The target was 2-hydroxychromene-2-carboxylate isomerase from Gammaproteobacteria.

Target sequence: MQQVDFYYDVVSPYSYLAAIQMESLAAETGVQVVWKPIFLGGLFKQLGNSAPLTNLPKKHYMLTQDLPRLARFYQVAYTRPDVFPANTLLVQRALAAAPVEQRPALSLKLYDFYWGQGQDVAPPEVAEALLGTDIAALGQTETAKATLKALTDELIERGGFGAPTLIWQDQLYFGADRVQLLKADLLATKG

Starting minibinder, 65 residues: SYEEEKEELKKEFDEMMKKNGVPEKIRKKMLKQLEKFPFKDIEDFYEIMMQQFYFELPDLLEEEQ

Predicted starting complex, target first:
């Protein structure tokens, strides 16, 4: 079975739009999607890249046109959150600590709460309510911290520079709008 | 110490914002917002700082127009 690694951070609206495509990607291509939470703050620290100061028009375009358009196209909820960026460190660590097979469902709960419903995911009680007391508590451990850092470093080592990033056979597909190209490539290899 | 490392990282963040052309008023606002975040250790503070910088800066610059 082929494997696709999906690197994501709940803070990224485009990683939300990639995440909602993962079930259909797996169903249509037969790949195993491995969900790998990262922390974009840690990635940016390691790469030394600063925010794109000259991209004010780009951010305006993304928030007011592109994201609503993509949400309509994918038929998913989109509510601009009151708090952006959310501090996703706690929930990303909790996802890193979670059993790997539970990451997809737990991540989609957080994505829906933050991007679907516009509610902040930073409060510790949100992690407890959405992920469960045990997983939320595991997210506060040194093991969870180390796991999230290792996944973030793994993405960097593989040539990644942001989220969402999907990797198949050392090929990177960056952006929610690249999932369909990955799907096409996977289907071509089945043929 | 933690407090010494925190102050050094705040200086580093300020210099990064200056290098990227961020006005002093906005840099002070960003640094003040960082004081509100709970953190357990200095590495967490730095990574949260980088996430906030990456995503908030365009909004703050827009407000000052």
């Amino acid at each position: 079975m082929q494997q696709v690694d999906f690197y994501y951070d709940v803070v990224s609206p485009y990683s939300y739009l990639a995440a909602i495509q993962m079930e259909s990607l797996a169903a249509e291509t037969g790949v195993q999607v491995v969900w790998k939470p990262i922390f974009l703050g840690g990635l940016f620290k390691q790469l030394g890249n600063s925010a794109p100061l000259t991209n004010l028009p780009k951010k305006h375009y993304m928030l007011t046109q592109d994201l609503p358009r993509l949400a309509r196209f994918y038929q998913v909820a989109y509510t601009r959150p009151d708090v952006f960026p959310a501090n996703t460190l706690l929930v990303q660590r909790a996802l890193a600590a979670a059993p790997v097979e539970q990451r997809p469902a737990l991540s989609l709960k957080l994505y829906d709460f933050y991007w679907g419903q516009g509610q902040d995911v930073a409060p510790p009680e949100v992690a407890e309510a959405l992920l469960g007391t045990d997983i939320a508590a595991l997210g506060q451990t040194e093991t969870a911290k180390a796991t999230l850092k290792a996944l973030t470093d793994e993405l960097i080592e593989r040539g990644g520079f942001g989220a969402p990033t999907l990797i198949w056979q050392d090929q990177l597909y960056f952006g929610a709008d690249r999932v369909q190209l990955l799907k096409a490539d996977l289907l071509a290899t089945k043929g | 110490s933690y407090e010494e490392e925190k102050e050094e990282l705040k200086k580093e963040f300020d210099e990064m914002m200056k290098k990227n052309g961020v006005p002093e008023k906005i840099r002070k606002k960003m640094l003040k917002q960082l004081e509100k975040f709970p953190f357990k250790d200095i590495e967490d503070f730095y990574e949260i700082m980088m996430q906030q910088f990456y995503f908030e800066l365009p909004d703050l610059l827009e407000e000052e127009q």

Every structure and binding outcome here was computed rather than measured.

## Variant 1: D44→E + I48→A + F55→Q

The predicted binding verdict on D44→E + I48→A + F55→Q: far worse than the starting design, which remained the incumbent. All three mutations sat in the binder's third helix. D44 had formed salt bridges with target R93 and K145, I48 had rested against target N87 and L89, and F55 had filled a hydrophobic pocket lined by target V11, L40, F84 and P85. The variant could not be placed reliably. Losing nonpolar packing was a plausible cause, though no single mutation could be blamed.

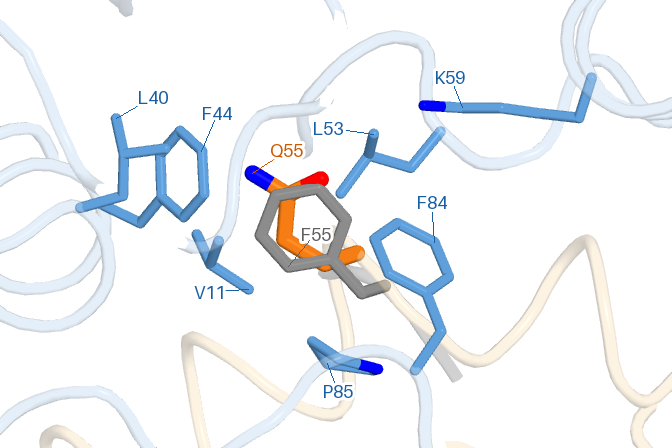
Binder F55→Q near target V11, L40, F84 and P85, with the old side chain gray, the new one orange and target residues blue. These views use one predicted model apiece and draw its polar contacts as dashes; the description keeps to bonds found in a majority of the models.

## Variant 2: E56→G

As for E56→G, the binder was predicted to hold the target more tightly, and this became the incumbent. The glutamate in helix 3 had leaned on target P85, which glycine only grazed. Binder Q52 gained a hydrogen bond to that proline's backbone, although binder E43 lost its salt bridge to target K45. Removing the side chain may have let the helix settle more comfortably against this loop.

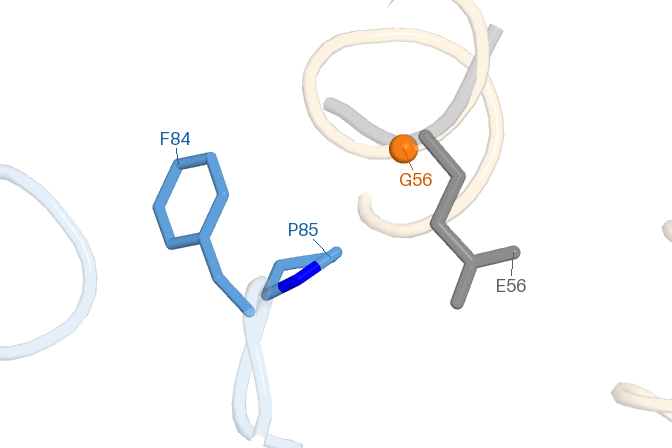
Binder E56→G beside target F84 and P85.

## Variant 3: F55→M

In terms of predicted binding, F55→M put the binder on par with the incumbent, so it was not kept. Methionine preserved the ring's contacts with target V11, L40, F84 and P85, reached target F44, and made a backbone hydrogen bond to target K59. A flexible hydrophobic chain apparently served as well as an aromatic ring, with no clear benefit from the extra contacts.

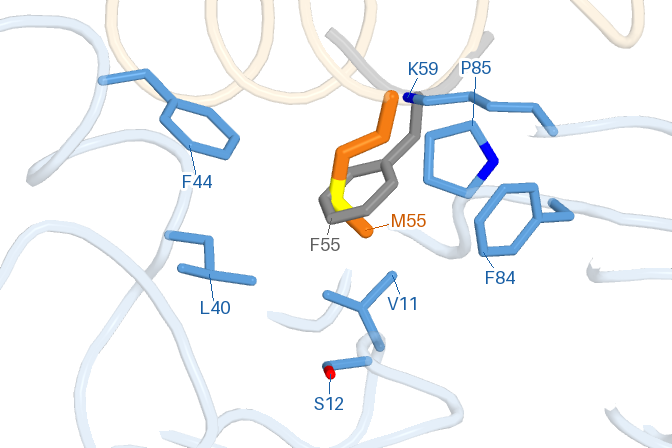
Binder F55→M among target V11, L40, F44, F84 and P85.

## Variant 4: D41→Y + D44→G

When the binder took on D41→Y + D44→G, its modelled engagement was severely impaired, and the incumbent stayed. D41, in the loop before helix 3, had paired with target K145, while D44 had paired with both target R93 and K145. No dependable bound arrangement emerged without them. Lost charge pairing could explain this, though glycine may also have destabilized the helix.

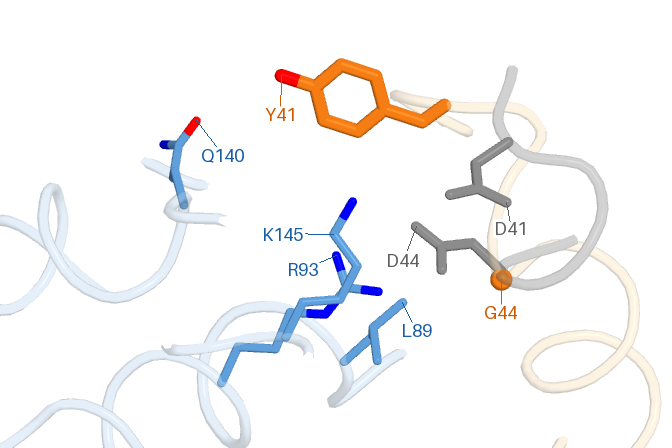
Binder D41→Y + D44→G near target L89, R93 and K145.

## Variant 5: N20→I + E43→Q + M50→D

The computed verdict on N20→I + E43→Q + M50→D: much weaker binding, and nothing was kept. N20 in helix 1 and E43 in helix 3 had only brushed the target, whereas M50 had lain against target G41, F44 and K45. The variant's position on the target was uncertain. Replacing a well-packed methionine with a short, charged residue looked costly, but the other mutations could have contributed.

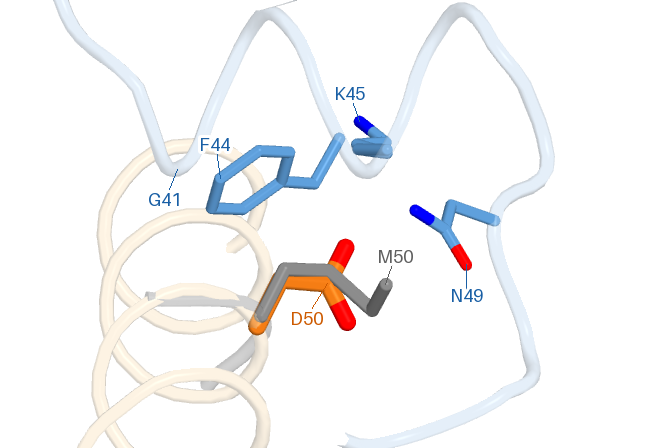
Binder M50→D beside target G41, F44 and K45.

## Variant 6: F39→N + F55→M + D59→F

With F39→N + F55→M + D59→F, the binder was predicted to bind more tightly, and all three mutations entered the incumbent. Binder D59, late in helix 3, had scarcely reached target L63 and F84. Phenylalanine packed against both, and against target R80. Binder M55 again added target F44 to its pocket contacts, while the binder's loop residue 39 lost a faint touch on target N87. Since F55→M alone had been neutral, the new ring was an attractive explanation, though it was not tested separately.

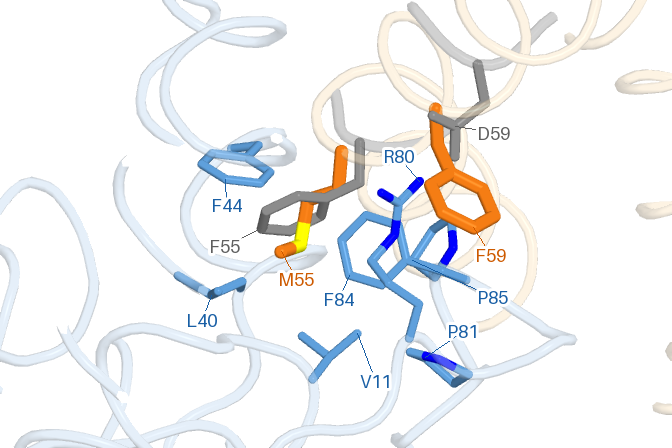
Binder F55→M + D59→F among target V11, L40, F44, R80 and F84.

## Variant 7: Y46→F + I48→A + F59→D

For expected binding, Y46→F + I48→A + F59→D made the binder inferior to the incumbent, and the set was dropped. Binder residue 46 still lay against target K45 without its hydroxyl. Alanine at 48 gave up close packing with target N87 and L89, and aspartate at 59 exchanged the ring's contacts for a salt bridge to target R80. The new charge pair seemingly could not repay the combined loss of packing.

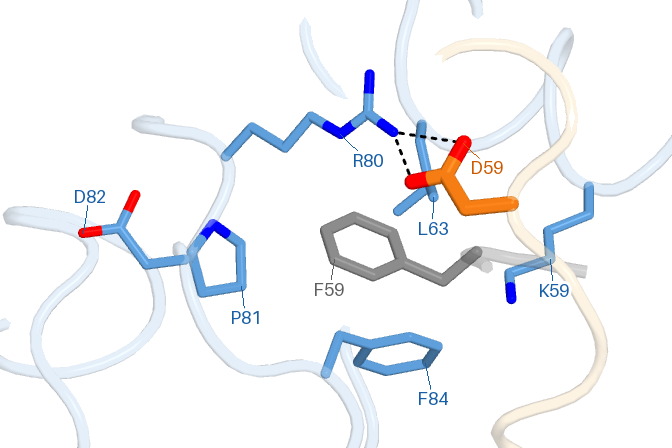
Binder F59→D near target L63, R80 and F84.

## Variant 8: Q52→I

When the binder took on Q52→I in helix 3, its predicted engagement was preserved, and the incumbent stood. Isoleucine could not make glutamine's hydrogen bond to the backbone of target P85 and hardly met that residue. Next door, binder Q51 traded its hydrogen bond with target T88 for bonds to the backbones of target G41 and A86, which may have compensated.

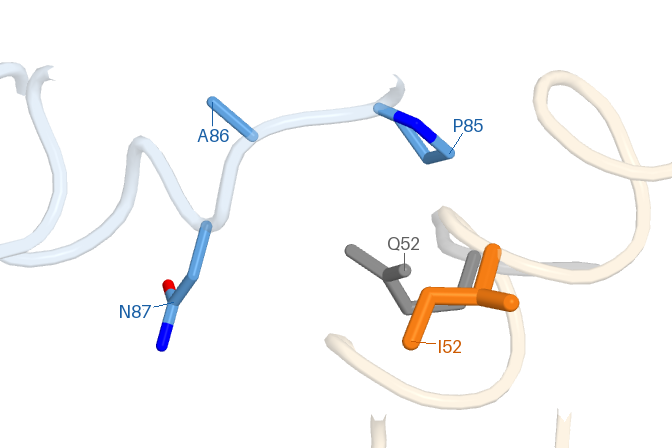
Binder Q52→I beside target P85, A86 and N87.

## Variant 9: Q52→N

The modelled binding verdict on Q52→N: steady, so glutamine stayed. The shorter amide still packed against target P85 but lost the hydrogen bond. Binder Q51 again shifted, leaving target T88 for the backbone of target A86. Taken with the isoleucine result, this suggested that the bond from position 52 was dispensable in this design.

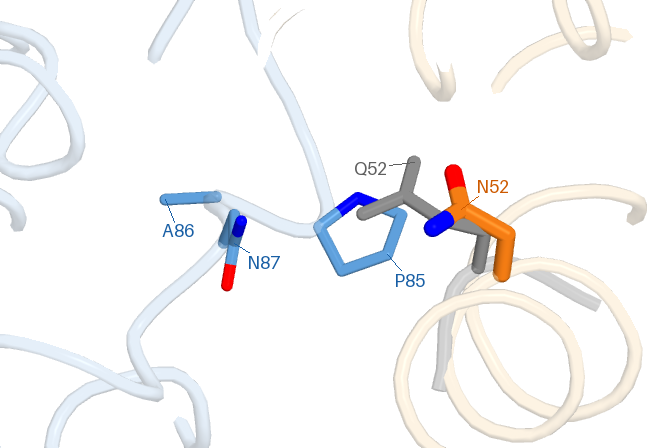
Binder Q52→N beside target P85, A86 and N87.

## Variant 10: M55→R + L57→M

As for M55→R + L57→M, the prediction was looser binding, and neither was kept. Arginine still touched target F44, F84 and P85 but lost V11 and L40. Further along helix 3, binder L57 had rested on target L53, whereas methionine found no lasting partner. A charge in the hydrophobic pocket was probably unfavorable, although the loss at 57 may have mattered too.

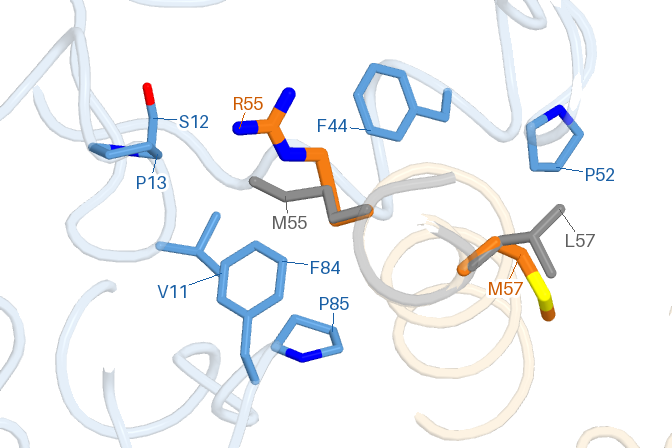
Binder M55→R + L57→M near target V11, F44, P52, F84 and P85.

## Variant 11: E43→M + E47→D + F53→N

In computed binding, E43→M + E47→D + F53→N left the binder far behind the incumbent, and these helix 3 mutations were discarded. Both glutamates had formed salt bridges with target K149, and both bridges disappeared. The shorter D47 paired with target K45 but lost target G41, while binder residue 53 moved from target L53 to P52. Binder D44 also lost its bridge to target K145, so a disrupted charge network may have driven the decline.

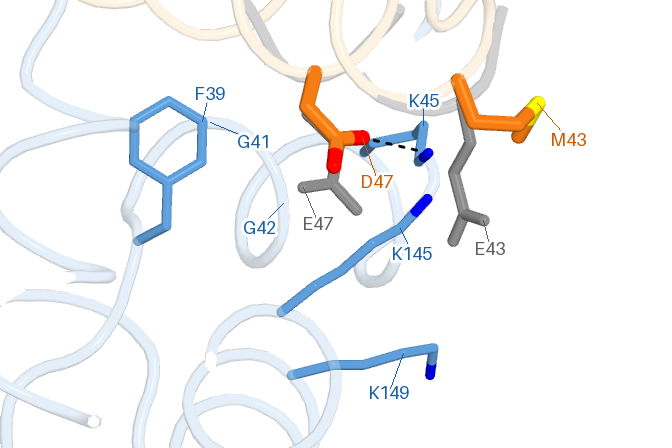
Binder E43→M + E47→D near target F39, G42, K45 and K149.

## Variant 12: M50→D

When the binder took on M50→D alone, its expected engagement was impaired, and methionine stayed. Methionine had covered target G41, F44 and K45, while aspartate kept only K45. Even beside a lysine, a long nonpolar chain apparently suited this surface better than a negative charge. The decline was smaller than in variant 5, though both the incumbent and the accompanying mutations differed.

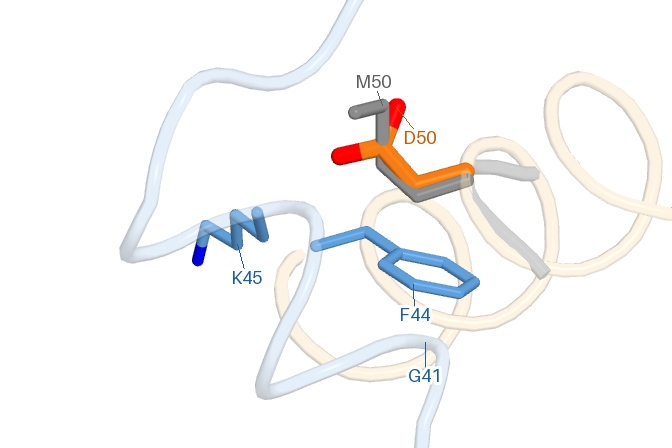
Binder M50→D against target G41, F44 and K45.

## Variant 13: N39→E + L57→I

The predicted binding verdict on N39→E + L57→I: improved, making this the incumbent. In the binder's loop, N39 had lacked a stable partner, but glutamate reached target L89. Isoleucine at 57 switched from target L53 to P52. Binder N20 also met target P52, and binder I48 gained target F39, although binder E47 lost its salt bridge to target K149. Small packing gains may have added up, with neither mutation's share isolated.

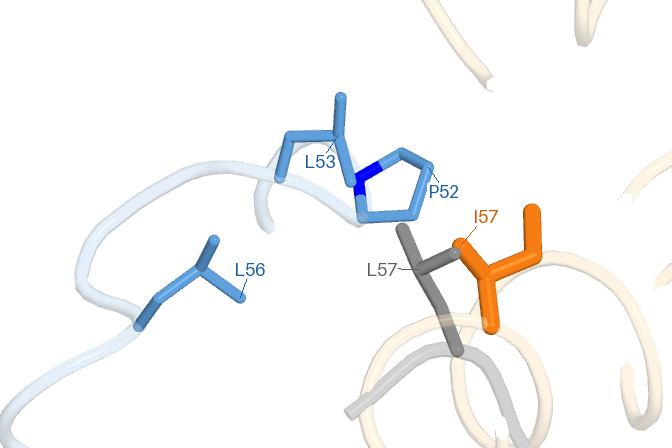
Binder L57→I near target P52, L53 and L56.

## Variant 14: P58→M + L61→G

With P58→M + L61→G, the binder was modelled to bind more loosely, and the pair was dropped. Methionine kept proline's contact with target K59 but lost target P52. Near the end of helix 3, binder L61 had covered target L53 and L56, and glycine had no side chain to offer them. Uncovering that hydrophobic patch, perhaps with a floppier helix end, could account for the result.

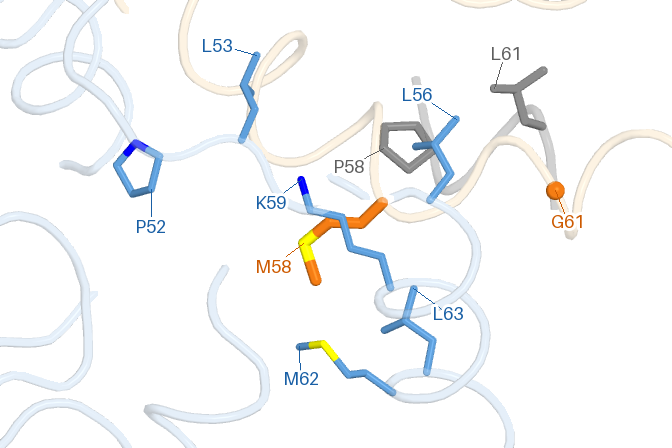
Binder P58→M + L61→G near target P52, L53, L56 and K59.

## Variant 15: E39→R + Q51→F

In terms of predicted binding, E39→R + Q51→F made the binder inferior, so the incumbent held. Binder Q51 had hydrogen bonded to target T88 and the backbone of A86. Phenylalanine packed more widely, reaching target V11 and L40, but could make neither bond. Arginine at 39 gained a hydrogen bond to target Q140 while bringing positive charge close to target R93. Either that repulsion or the lost bonds might have outweighed the gains.

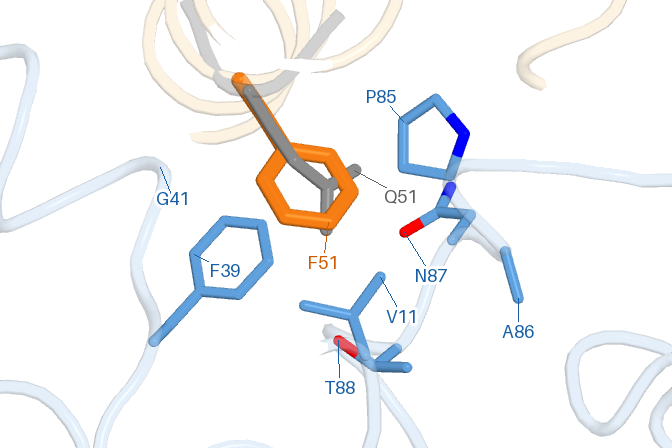
Binder Q51→F among target V11, F39, P85, A86 and T88.

## Variant 16: Q51→E

When the binder took on Q51→E, its computed engagement weakened, and glutamine stayed. Glutamate has nearly the same shape and kept the hydrogen bond to target T88. However, it lacks the amide's hydrogen bond donor, and it lost the bond to the backbone of target A86 while sitting near the negatively charged target D9. The site appeared to prefer a neutral polar group.

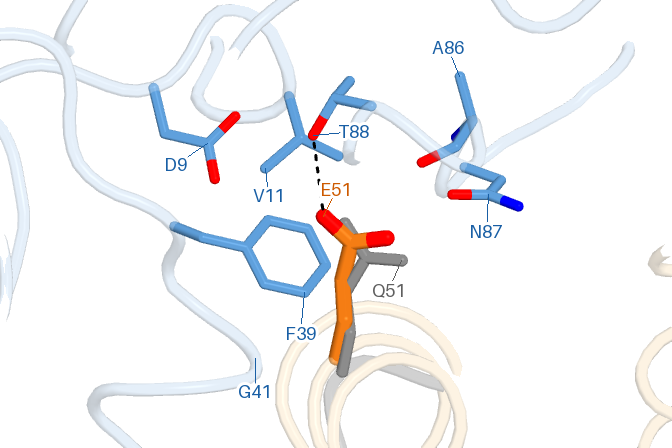
Binder Q51→E near target D9, F39, A86 and T88.

## Variant 17: E47→K + E62→F

The modelled verdict on E47→K + E62→F: far poorer binding, with neither mutation kept. Binder E47 had nestled against target F39, G41 and G42. Binder E62, near the helix end, had hydrogen bonded to target H60 and touched L63. The variant yielded no trustworthy complex, so new contacts could not explain the result. Reversing a charge near the target's lysines was one possible cause.

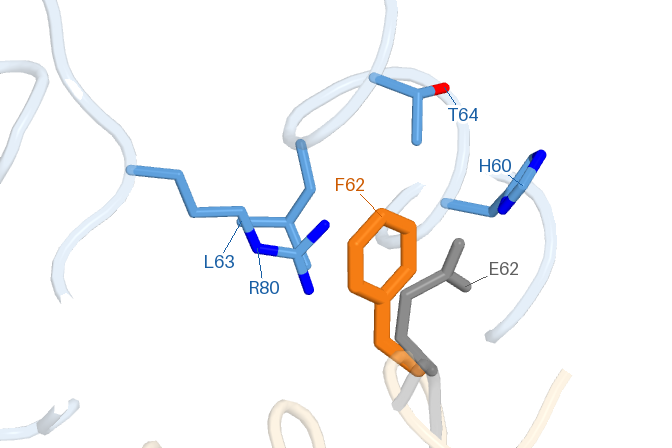
Binder E62→F, laid onto the earlier design's pose, near target H60, L63, T64 and R80.

## Variant 18: K40→E + P58→M + E64→V

As for K40→E + P58→M + E64→V, looser binding was predicted, and the incumbent remained. Binder positions 40, in the loop, and 64, at the helix tip, had no persistent target contact before or after. Methionine at 58 gained target L63 but again lost P52, as did binder N20 and F53. Proline may have helped seat this region, though indirect effects from the other mutations remained possible.

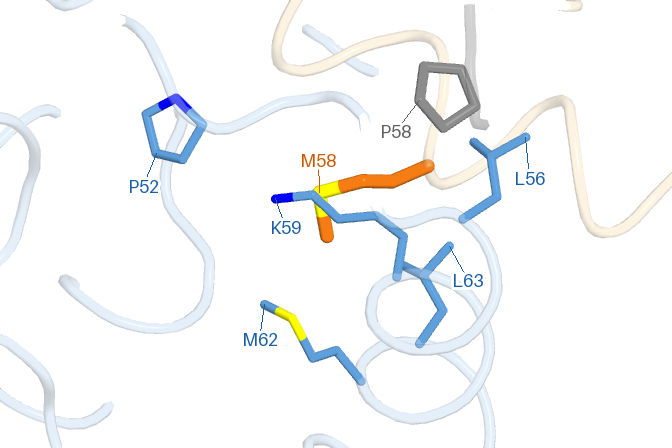
Binder P58→M near target P52, K59 and L63.

## The resulting design

The best design overall was variant 13, predicted to bind far better than the start. It carried F39→E + F55→M + E56→G + L57→I + D59→F.

Final sequence: SYEEEKEELKKEFDEMMKKNGVPEKIRKKMLKQLEKFPEKDIEDFYEIMMQQFYMGIPFLLEEEQ

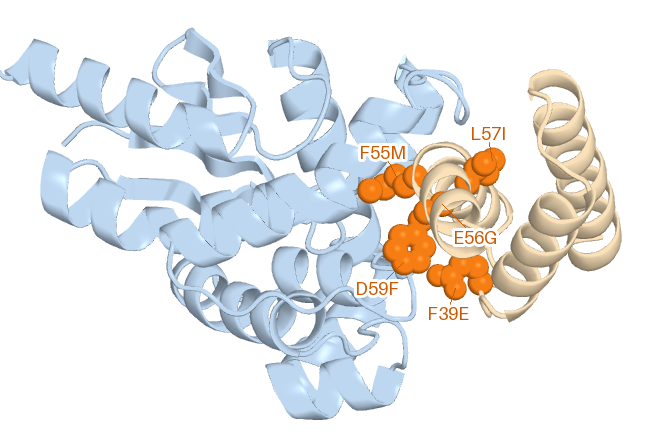
The whole final complex, with the target pale blue, the binder pale orange and side chains that differ from the start shown as orange spheres.

## What this target wants

The predictions favored an interface carried by the binder's third helix, with acidic residues around its beginning. Binder D41, E43 and D44 paired with the target's basic K45, R93 and K145, while E47 lay against target F39, G41 and G42. Every variant that altered this acidic group fared far worse, though each carried several mutations.

In the middle of the helix, the predictions favored a neutral amide at binder position 51, methionine over aspartate at 50, and either methionine or phenylalanine at 55 for the hydrophobic pocket. Glycine at 56 was the only improvement isolated to one mutation, and position 52 tolerated both replacements tried. Combined mutations gave more tentative support to binder E39, I48, I57, P58, F59 and L61, mostly through nonpolar packing.

For predicted binding, the changes to avoid were an acid at binder position 50 or 51 and, less certainly, a polar or charged residue at 55, trimming the hydrophobic side chains at 48 and 61, or removing the acids that face the target's basic patch.